Side-chain replacements in a minibinder against ComFB

The target was the competence protein ComFB from Anaerovibrio.

Target sequence: MVDIMAGKLTSDMLKDLTVTNVMEMVVDEQFPIVMQKFPGACCCTQCLSDIKALALNNLKPHYVSSDRGNLFERINTSDMMVKVDVLRAMTEAAEKVTRNPRHE

Starting binder sequence: QNLLLSPRQMRAEEEDFVDQAIRAARARRGEGGEEGEEKLSDAEVRRRVRRAFRAVRRALRRARAAQ

Predicted structure:
């Protein structure tokens, strides 16, 4: 008899899990386009990280556990509704961070 | 200097998004379907894109006012 508790969950097993928030990948792709709209914005690592975090916190996450590469390409080439929502969230985030930067 | 997009540029960008989004939504309706995949009408696509661009304009306006 196999006992499920005998195959106890370990932290190494959790590291092997493949779960991806596709929205993070879309945000990364859109970064240069958004920052072009804010030529006065600071592009230091802290400000970019703050923009990314704030934008992601204002997007509905889209977690997947399947072929990331194929799903990625599908999102990038055909889902304009995701792209426009990311544009909105990143634009709002860039405005807020530029108004109150943490780097100084 | 011009640190932000002009209203004319923003309108052009919005219309490009609307056109591309409508073409993509029509292609999804024409492909036949993966079940559960959301299929939006032209009107719903237009409404959602315009709402997003209103938020973009609001954010850019606030950035200008802060400078």
């Amino acid at each position: 008899m196999v006992d499920i508790m005998a195959g106890k969950l370990t932290s190494d097993m959790l590291k092997d899990l493949t779960v991806t928030n596709v929205m993070e990948m879309v945000v990364d792709e859109q970064f240069p386009i958004v920052m072009q709209k804010f030529p006065g914005a600071c592009c230091c690592t802290q400000c970019l990280s703050d923009i990314k975090a704030l934008a992601l916190n204002n997007l509905k996450p889209h977690y997947v556990s399947s072929d990331r590469g194929n799903l990625f390409e599908r999102i990038n080439t055909s889902d304009m509704m995701v792209k426009v929502d990311v544009l909105r969230a990143m634009t709002e985030a860039a405005e807020k961070v530029t108004r109150n930067p943490r780097h100084e | 200097q011009n640190l932000l997009l002009s209203p004319r540029q923003m309108r052009a960008e919005e219309e490009d998004f609307v056109d591309q989004a409508i073409r993509a939504a029509r292609a999804r309706r024409g492909e036949g379907g993966e079940e559960g995949e959301e299929k939006l009408s032209d009107a719903e696509v237009r409404r959602r894109v315009r709402r997003a661009f209103r938020a973009v304009r609001r954010a850019l306006r606030r950035a200008r006012a802060a400078q």

Every structure and outcome here reflects a computational prediction of the interface, and none was measured in a laboratory.

The first step combined L4I, A52V and R57K. In the binder, Leu4 grazed target Lys37, Ala52 lay against target Val84, and Arg57 had no steady partner. Predicted affinity fell, and the starting design was kept. Ile4 reached target Pro39 and Val52 added target Arg88, but binder Phe17 and Val56 lost target Lys83 and Leu87, respectively. The branched valine may have crowded the interface, although no replacement was isolated.

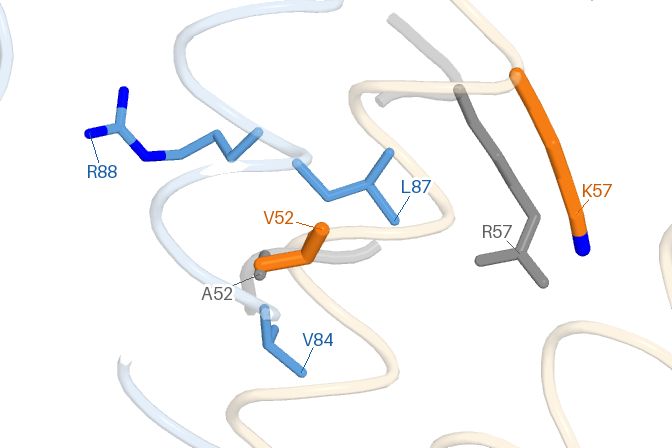
A52V and R57K with target Val84, Leu87 and Arg88, showing old side chains in gray, new ones in orange and target residues in blue. The close-ups each come from a single predicted structure, whose polar contacts are dashed; the text follows the consensus of the predictions, so the two can differ.

V18L and R28K changed the binder's first helix, where Val18 made no steady contact and Arg28 only brushed target Ser78. The pair was predicted to boost binding and was carried forward. Leu18 remained uninvolved, while Lys28 hydrogen-bonded to the backbone of target Ser78 and formed a salt bridge with Asp79. These polar contacts were the likelier source of the gain.

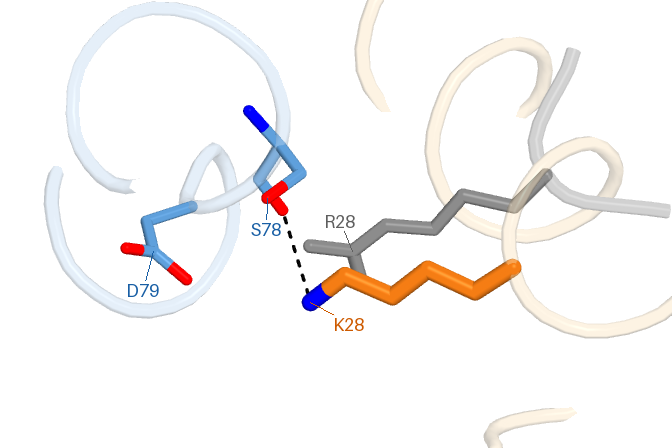
R28K with target Ser78 and Asp79.

A21Y and A55Y replaced alanines resting on target Met80 and Arg88, respectively. Predicted affinity fell sharply, and the variant was dropped. No reliable binding arrangement emerged, perhaps because one or both rings could not fit where a methyl group had been.

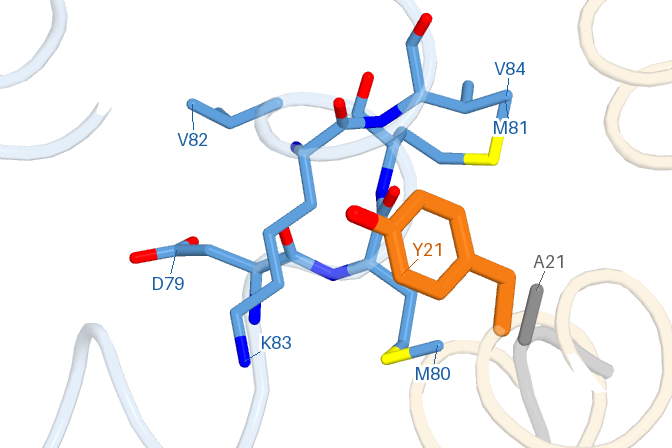
A21Y, overlaid on the earlier design's pose, with target Asp79 through Val84.

The next step, V56I, altered a valine in the binder's second helix that touched target Leu87 and Thr91. Predicted affinity rose, making this the best design so far. Ile56 kept those partners and reached target Arg88 as well, so its extra carbon probably filled the site more completely.

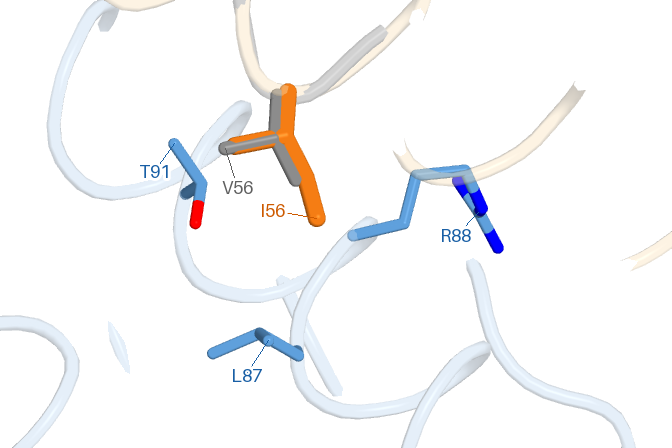
V56I with target Leu87, Arg88 and Thr91.

L4Y, I56A and A59G were tried together. Leu4 by then lay on target Pro39, Ile56 on Leu87, Arg88 and Thr91, and Ala59 on Thr91 and Glu92. The set was predicted to diminish binding greatly and was discarded. The binder could not be placed with confidence. Lost packing at position 56 and a helix-weakening glycine were plausible causes, though the tyrosine may have contributed.

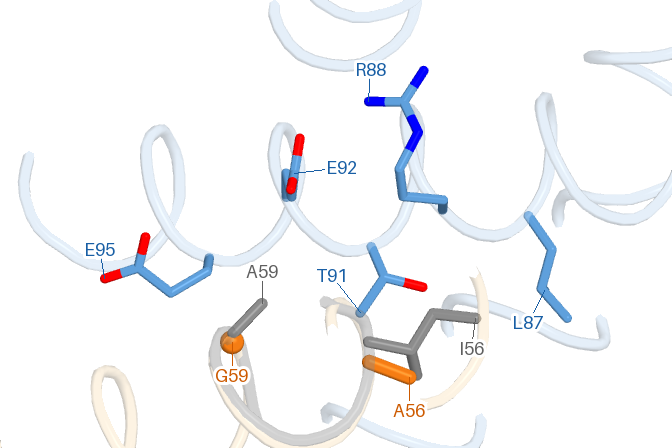
I56A and A59G, overlaid on the earlier design's pose, with target Leu87, Arg88, Thr91, Glu92 and Glu95.

L4G and A21G removed the side chains touching target Pro39 and Met80, respectively. Predicted affinity held about level, and the best design so far stood. Both glycines only skimmed the target, while binder Val45 and Val49 gained contact with target Met81. Either the removed side chains mattered little or this new packing made up for them.

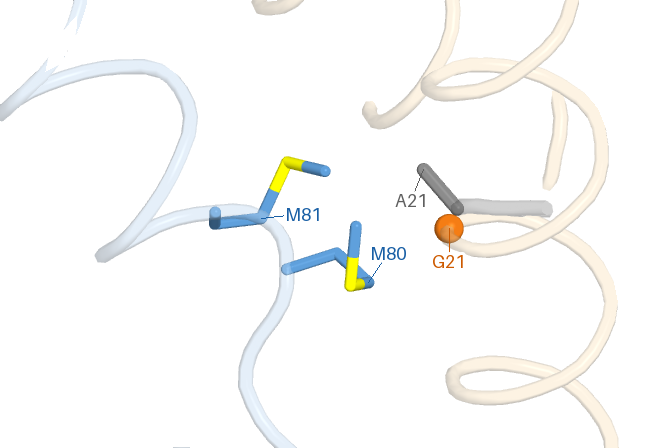
A21G with target Met80 and Met81.

Binder Ala21, against target Met80, was then changed alone by A21R. A steep fall in predicted affinity followed, and the replacement was rejected. As with the tyrosine variant, no dependable pose was found. Since glycine had been tolerated, this position probably lacked room for a large side chain.

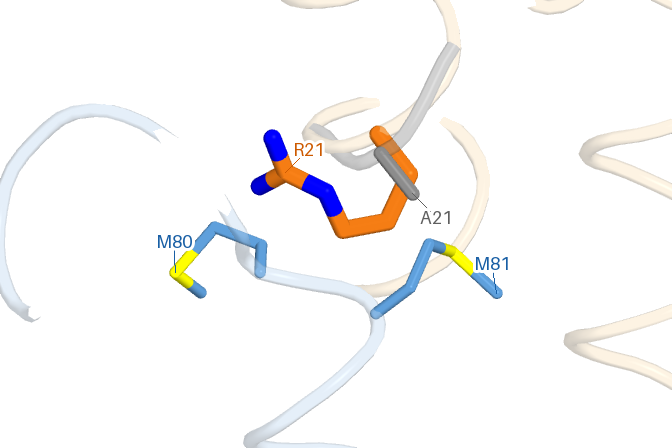
A21R with target Met80 and Met81.

Another step paired A21G, beside target Met80, with I56V, at the isoleucine touching target Leu87, Arg88 and Thr91. This was predicted to diminish binding and was not adopted. Gly21 made only glancing contact, and Val56 no longer reached Arg88. The valine was the likelier cause, because it reversed an earlier gain.

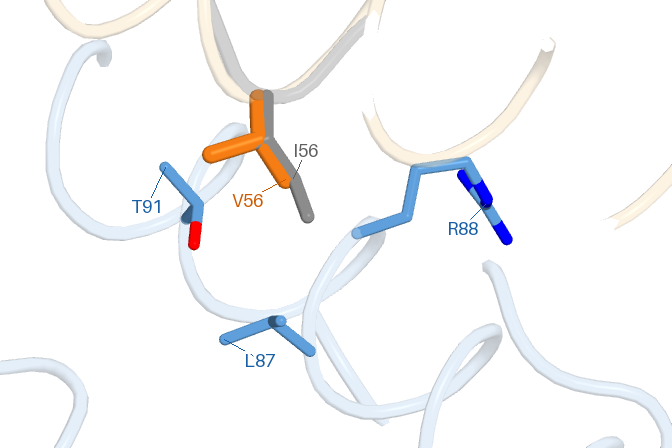
I56V with target Leu87, Arg88 and Thr91.

I56V was also combined with A52R, which replaced the alanine on target Val84. Predicted affinity fell substantially, so neither was kept. Val56 retained the isoleucine's partners this time. Arg52 formed a salt bridge with target Asp85 but sat near the like-charged Arg88, and binder Leu40 lost target Met81. Repulsion and bulk may have outweighed the bridge, compounding the cost of the valine.

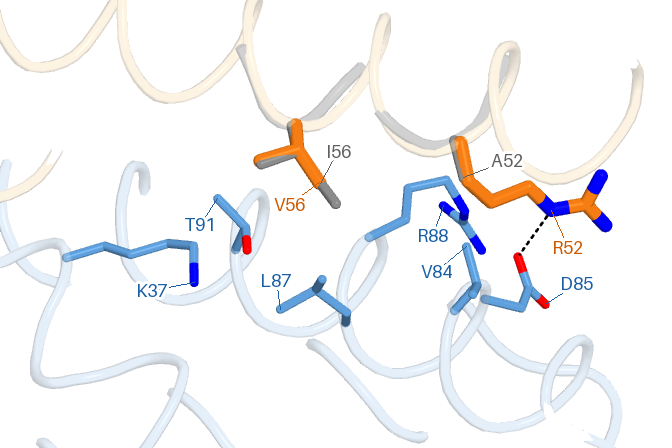
I56V and A52R with target Lys37, Val84, Asp85, Leu87, Arg88 and Thr91.

L3Y changed a leucine in the binder's N-terminal loop that rested on target Pro39. There was no appreciable change in predicted affinity, and Leu3 stayed. Tyr3 lay on the same proline, suggesting that either side chain could cover it.

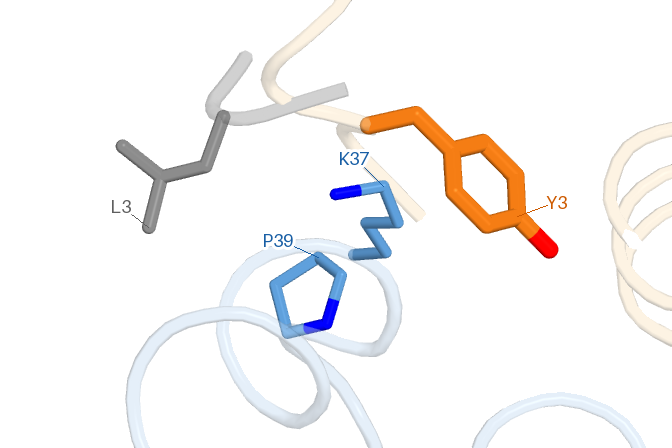
L3Y, with the old binder overlaid on the new pose, near target Lys37 and Pro39.

The following step joined L4G and A21G to A24Q. Leu4 touched target Pro39, Ala21 touched Met80, and Ala24 only grazed that methionine. Predicted affinity rose, and all three replacements entered the best design so far. Gln24 packed against target Met80 and hydrogen-bonded to the backbone of Ser78 and Met80. The glycines alone had been neutral, so the gain pointed to the glutamine, whose amide suited these backbone groups. Whether it needed the glycines was not tested.

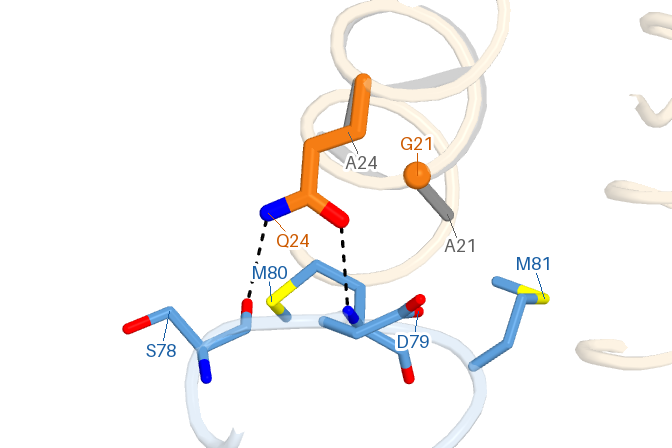
A24Q and A21G with target Ser78, Asp79, Met80 and Met81.

G4F and A55M enlarged a glycine that brushed target Gln36 and Pro39 and an alanine that lay on target Arg88. Together they were predicted to diminish binding, and both were set aside. Phe4 merely skimmed target Lys37, while Met55 touched Arg88 and Glu92. These contacts did not explain the decline.

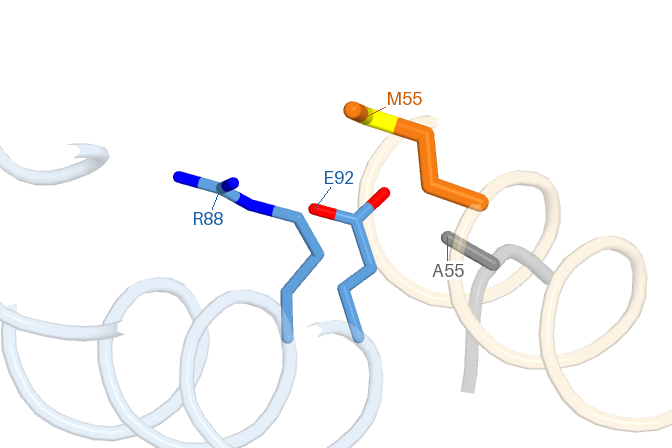
A55M with target Arg88 and Glu92.

A52V was then tested alone, with binder Ala52 now lying against target Val84 and Arg88. Predicted affinity fell, and the alanine was retained. Val52 had the same partners, so it apparently added bulk without useful packing. Valine also favors a helix less than alanine does.

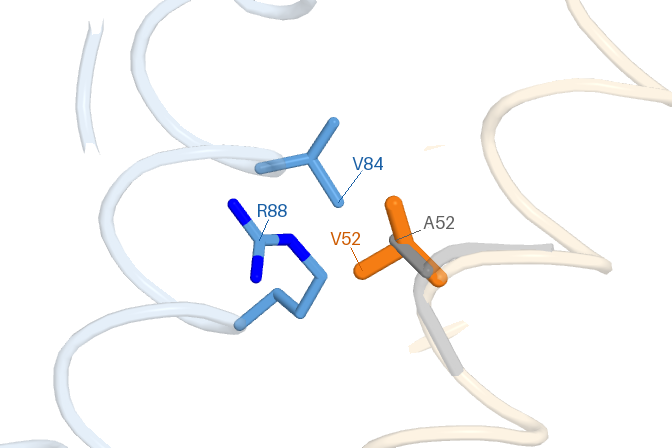
A52V with target Val84 and Arg88.

N2I and A52T replaced the asparagine on target Pro39 and the same alanine on target Val84 and Arg88. The fall in predicted affinity was large, and the pair was abandoned. The binder shifted, bringing Ile2 onto target Leu87, while binder Leu5 and Glu13 lost their packing and salt bridge with target Lys37. Thr52 kept its partners but, being branched like valine, may have fitted poorly. Either replacement could have driven the shift.

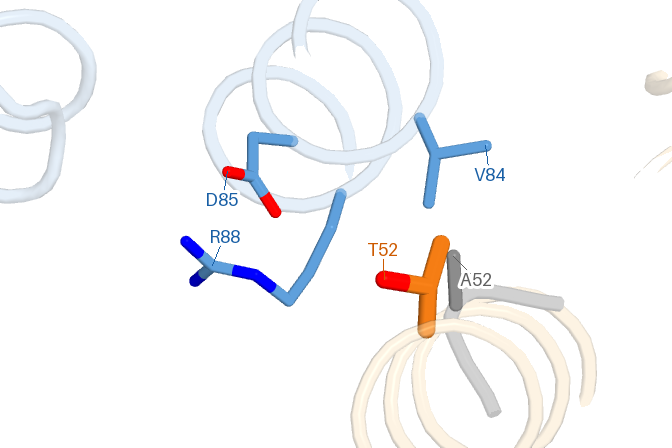
A52T with target Val84, Asp85 and Arg88.

L5Q, A55N and I56Q put amides in place of nonpolar side chains. Leu5 had packed against target Lys37, Ala55 against Arg88, and Ile56 against Leu87, Arg88 and Thr91. The combination was predicted to diminish binding severely and was not retained. In a displaced pose, Gln5 and Asn55 hardly met the target, and Gln56 touched Lys37 and Thr91 but had left Leu87 and Arg88. Polar groups probably suited these packing sites badly, though their separate effects were unresolved.

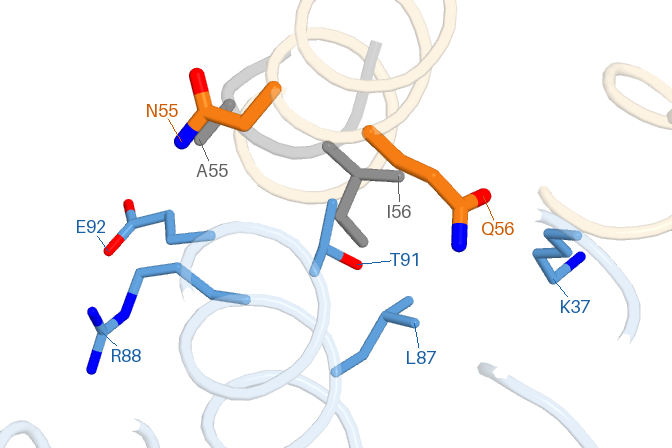
I56Q and A55N with target Lys37, Leu87, Arg88, Thr91 and Glu92.

Q24F replaced the glutamine that lay on target Met80 and hydrogen-bonded to the backbone there and at Ser78. Predicted affinity fell, so Gln24 remained. Phe24 found no steady partner, and binder Lys28 lost its salt bridge with target Asp79. The ring could not supply the amide's hydrogen bonds, which likely accounted for the decline.

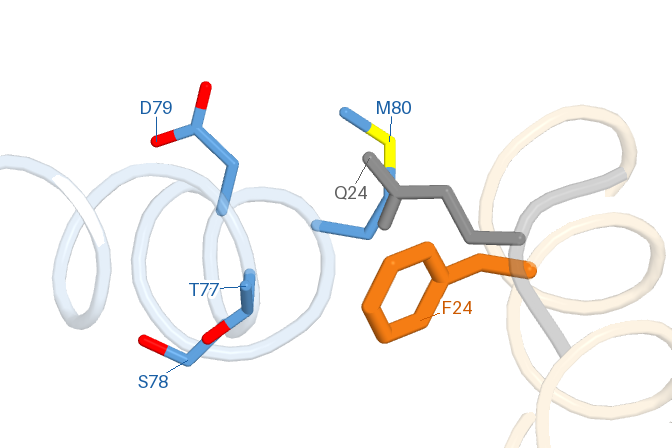
Q24F with target Thr77, Ser78, Asp79 and Met80.

The best design overall carried L4G, V18L, A21G, A24Q, R28K and V56I. Its interface was modelled with confidence, and its predicted affinity was far above that of the starting design.

Final binder sequence: QNLGLSPRQMRAEEEDFLDQGIRQARAKRGEGGEEGEEKLSDAEVRRRVRRAFRAIRRALRRARAAQ

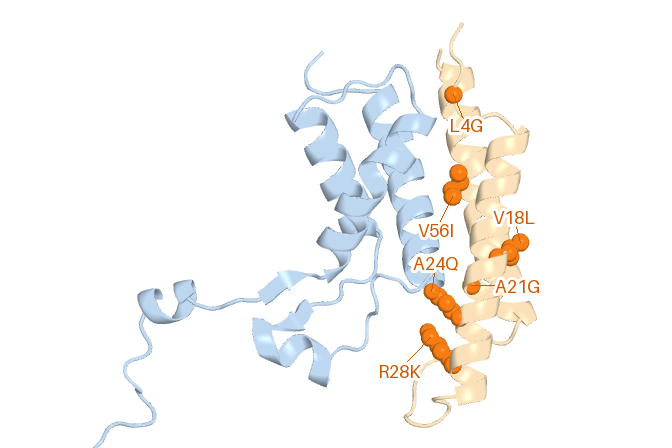
The final complex, with the target pale blue, the binder pale orange and side chains that differ from the start as orange spheres.

Overall, the predictions favored nonpolar packing along the target helix from Met80 to Thr91. Binder Phe17, Phe53 and Ile56 covered the stretch around target Val84 and Leu87, with isoleucine preferred to valine at position 56, while Leu40, Val45 and Val49 met target Met81. The target loop at Ser78 and Asp79 appeared to want polar partners, namely glutamine at binder position 24 and probably lysine at 28. Salt bridges from binder Glu13 to target Lys37 and from Arg62 to target Glu95 persisted but were never tested directly.

The predictions also favored alanine or glycine at binder position 21 and alanine at 52 and, less certainly, at 55. They argued against bulk at 21, branched or positively charged side chains at 52, an aromatic ring at 24 and, on the evidence of combined replacements, small or polar residues at 56.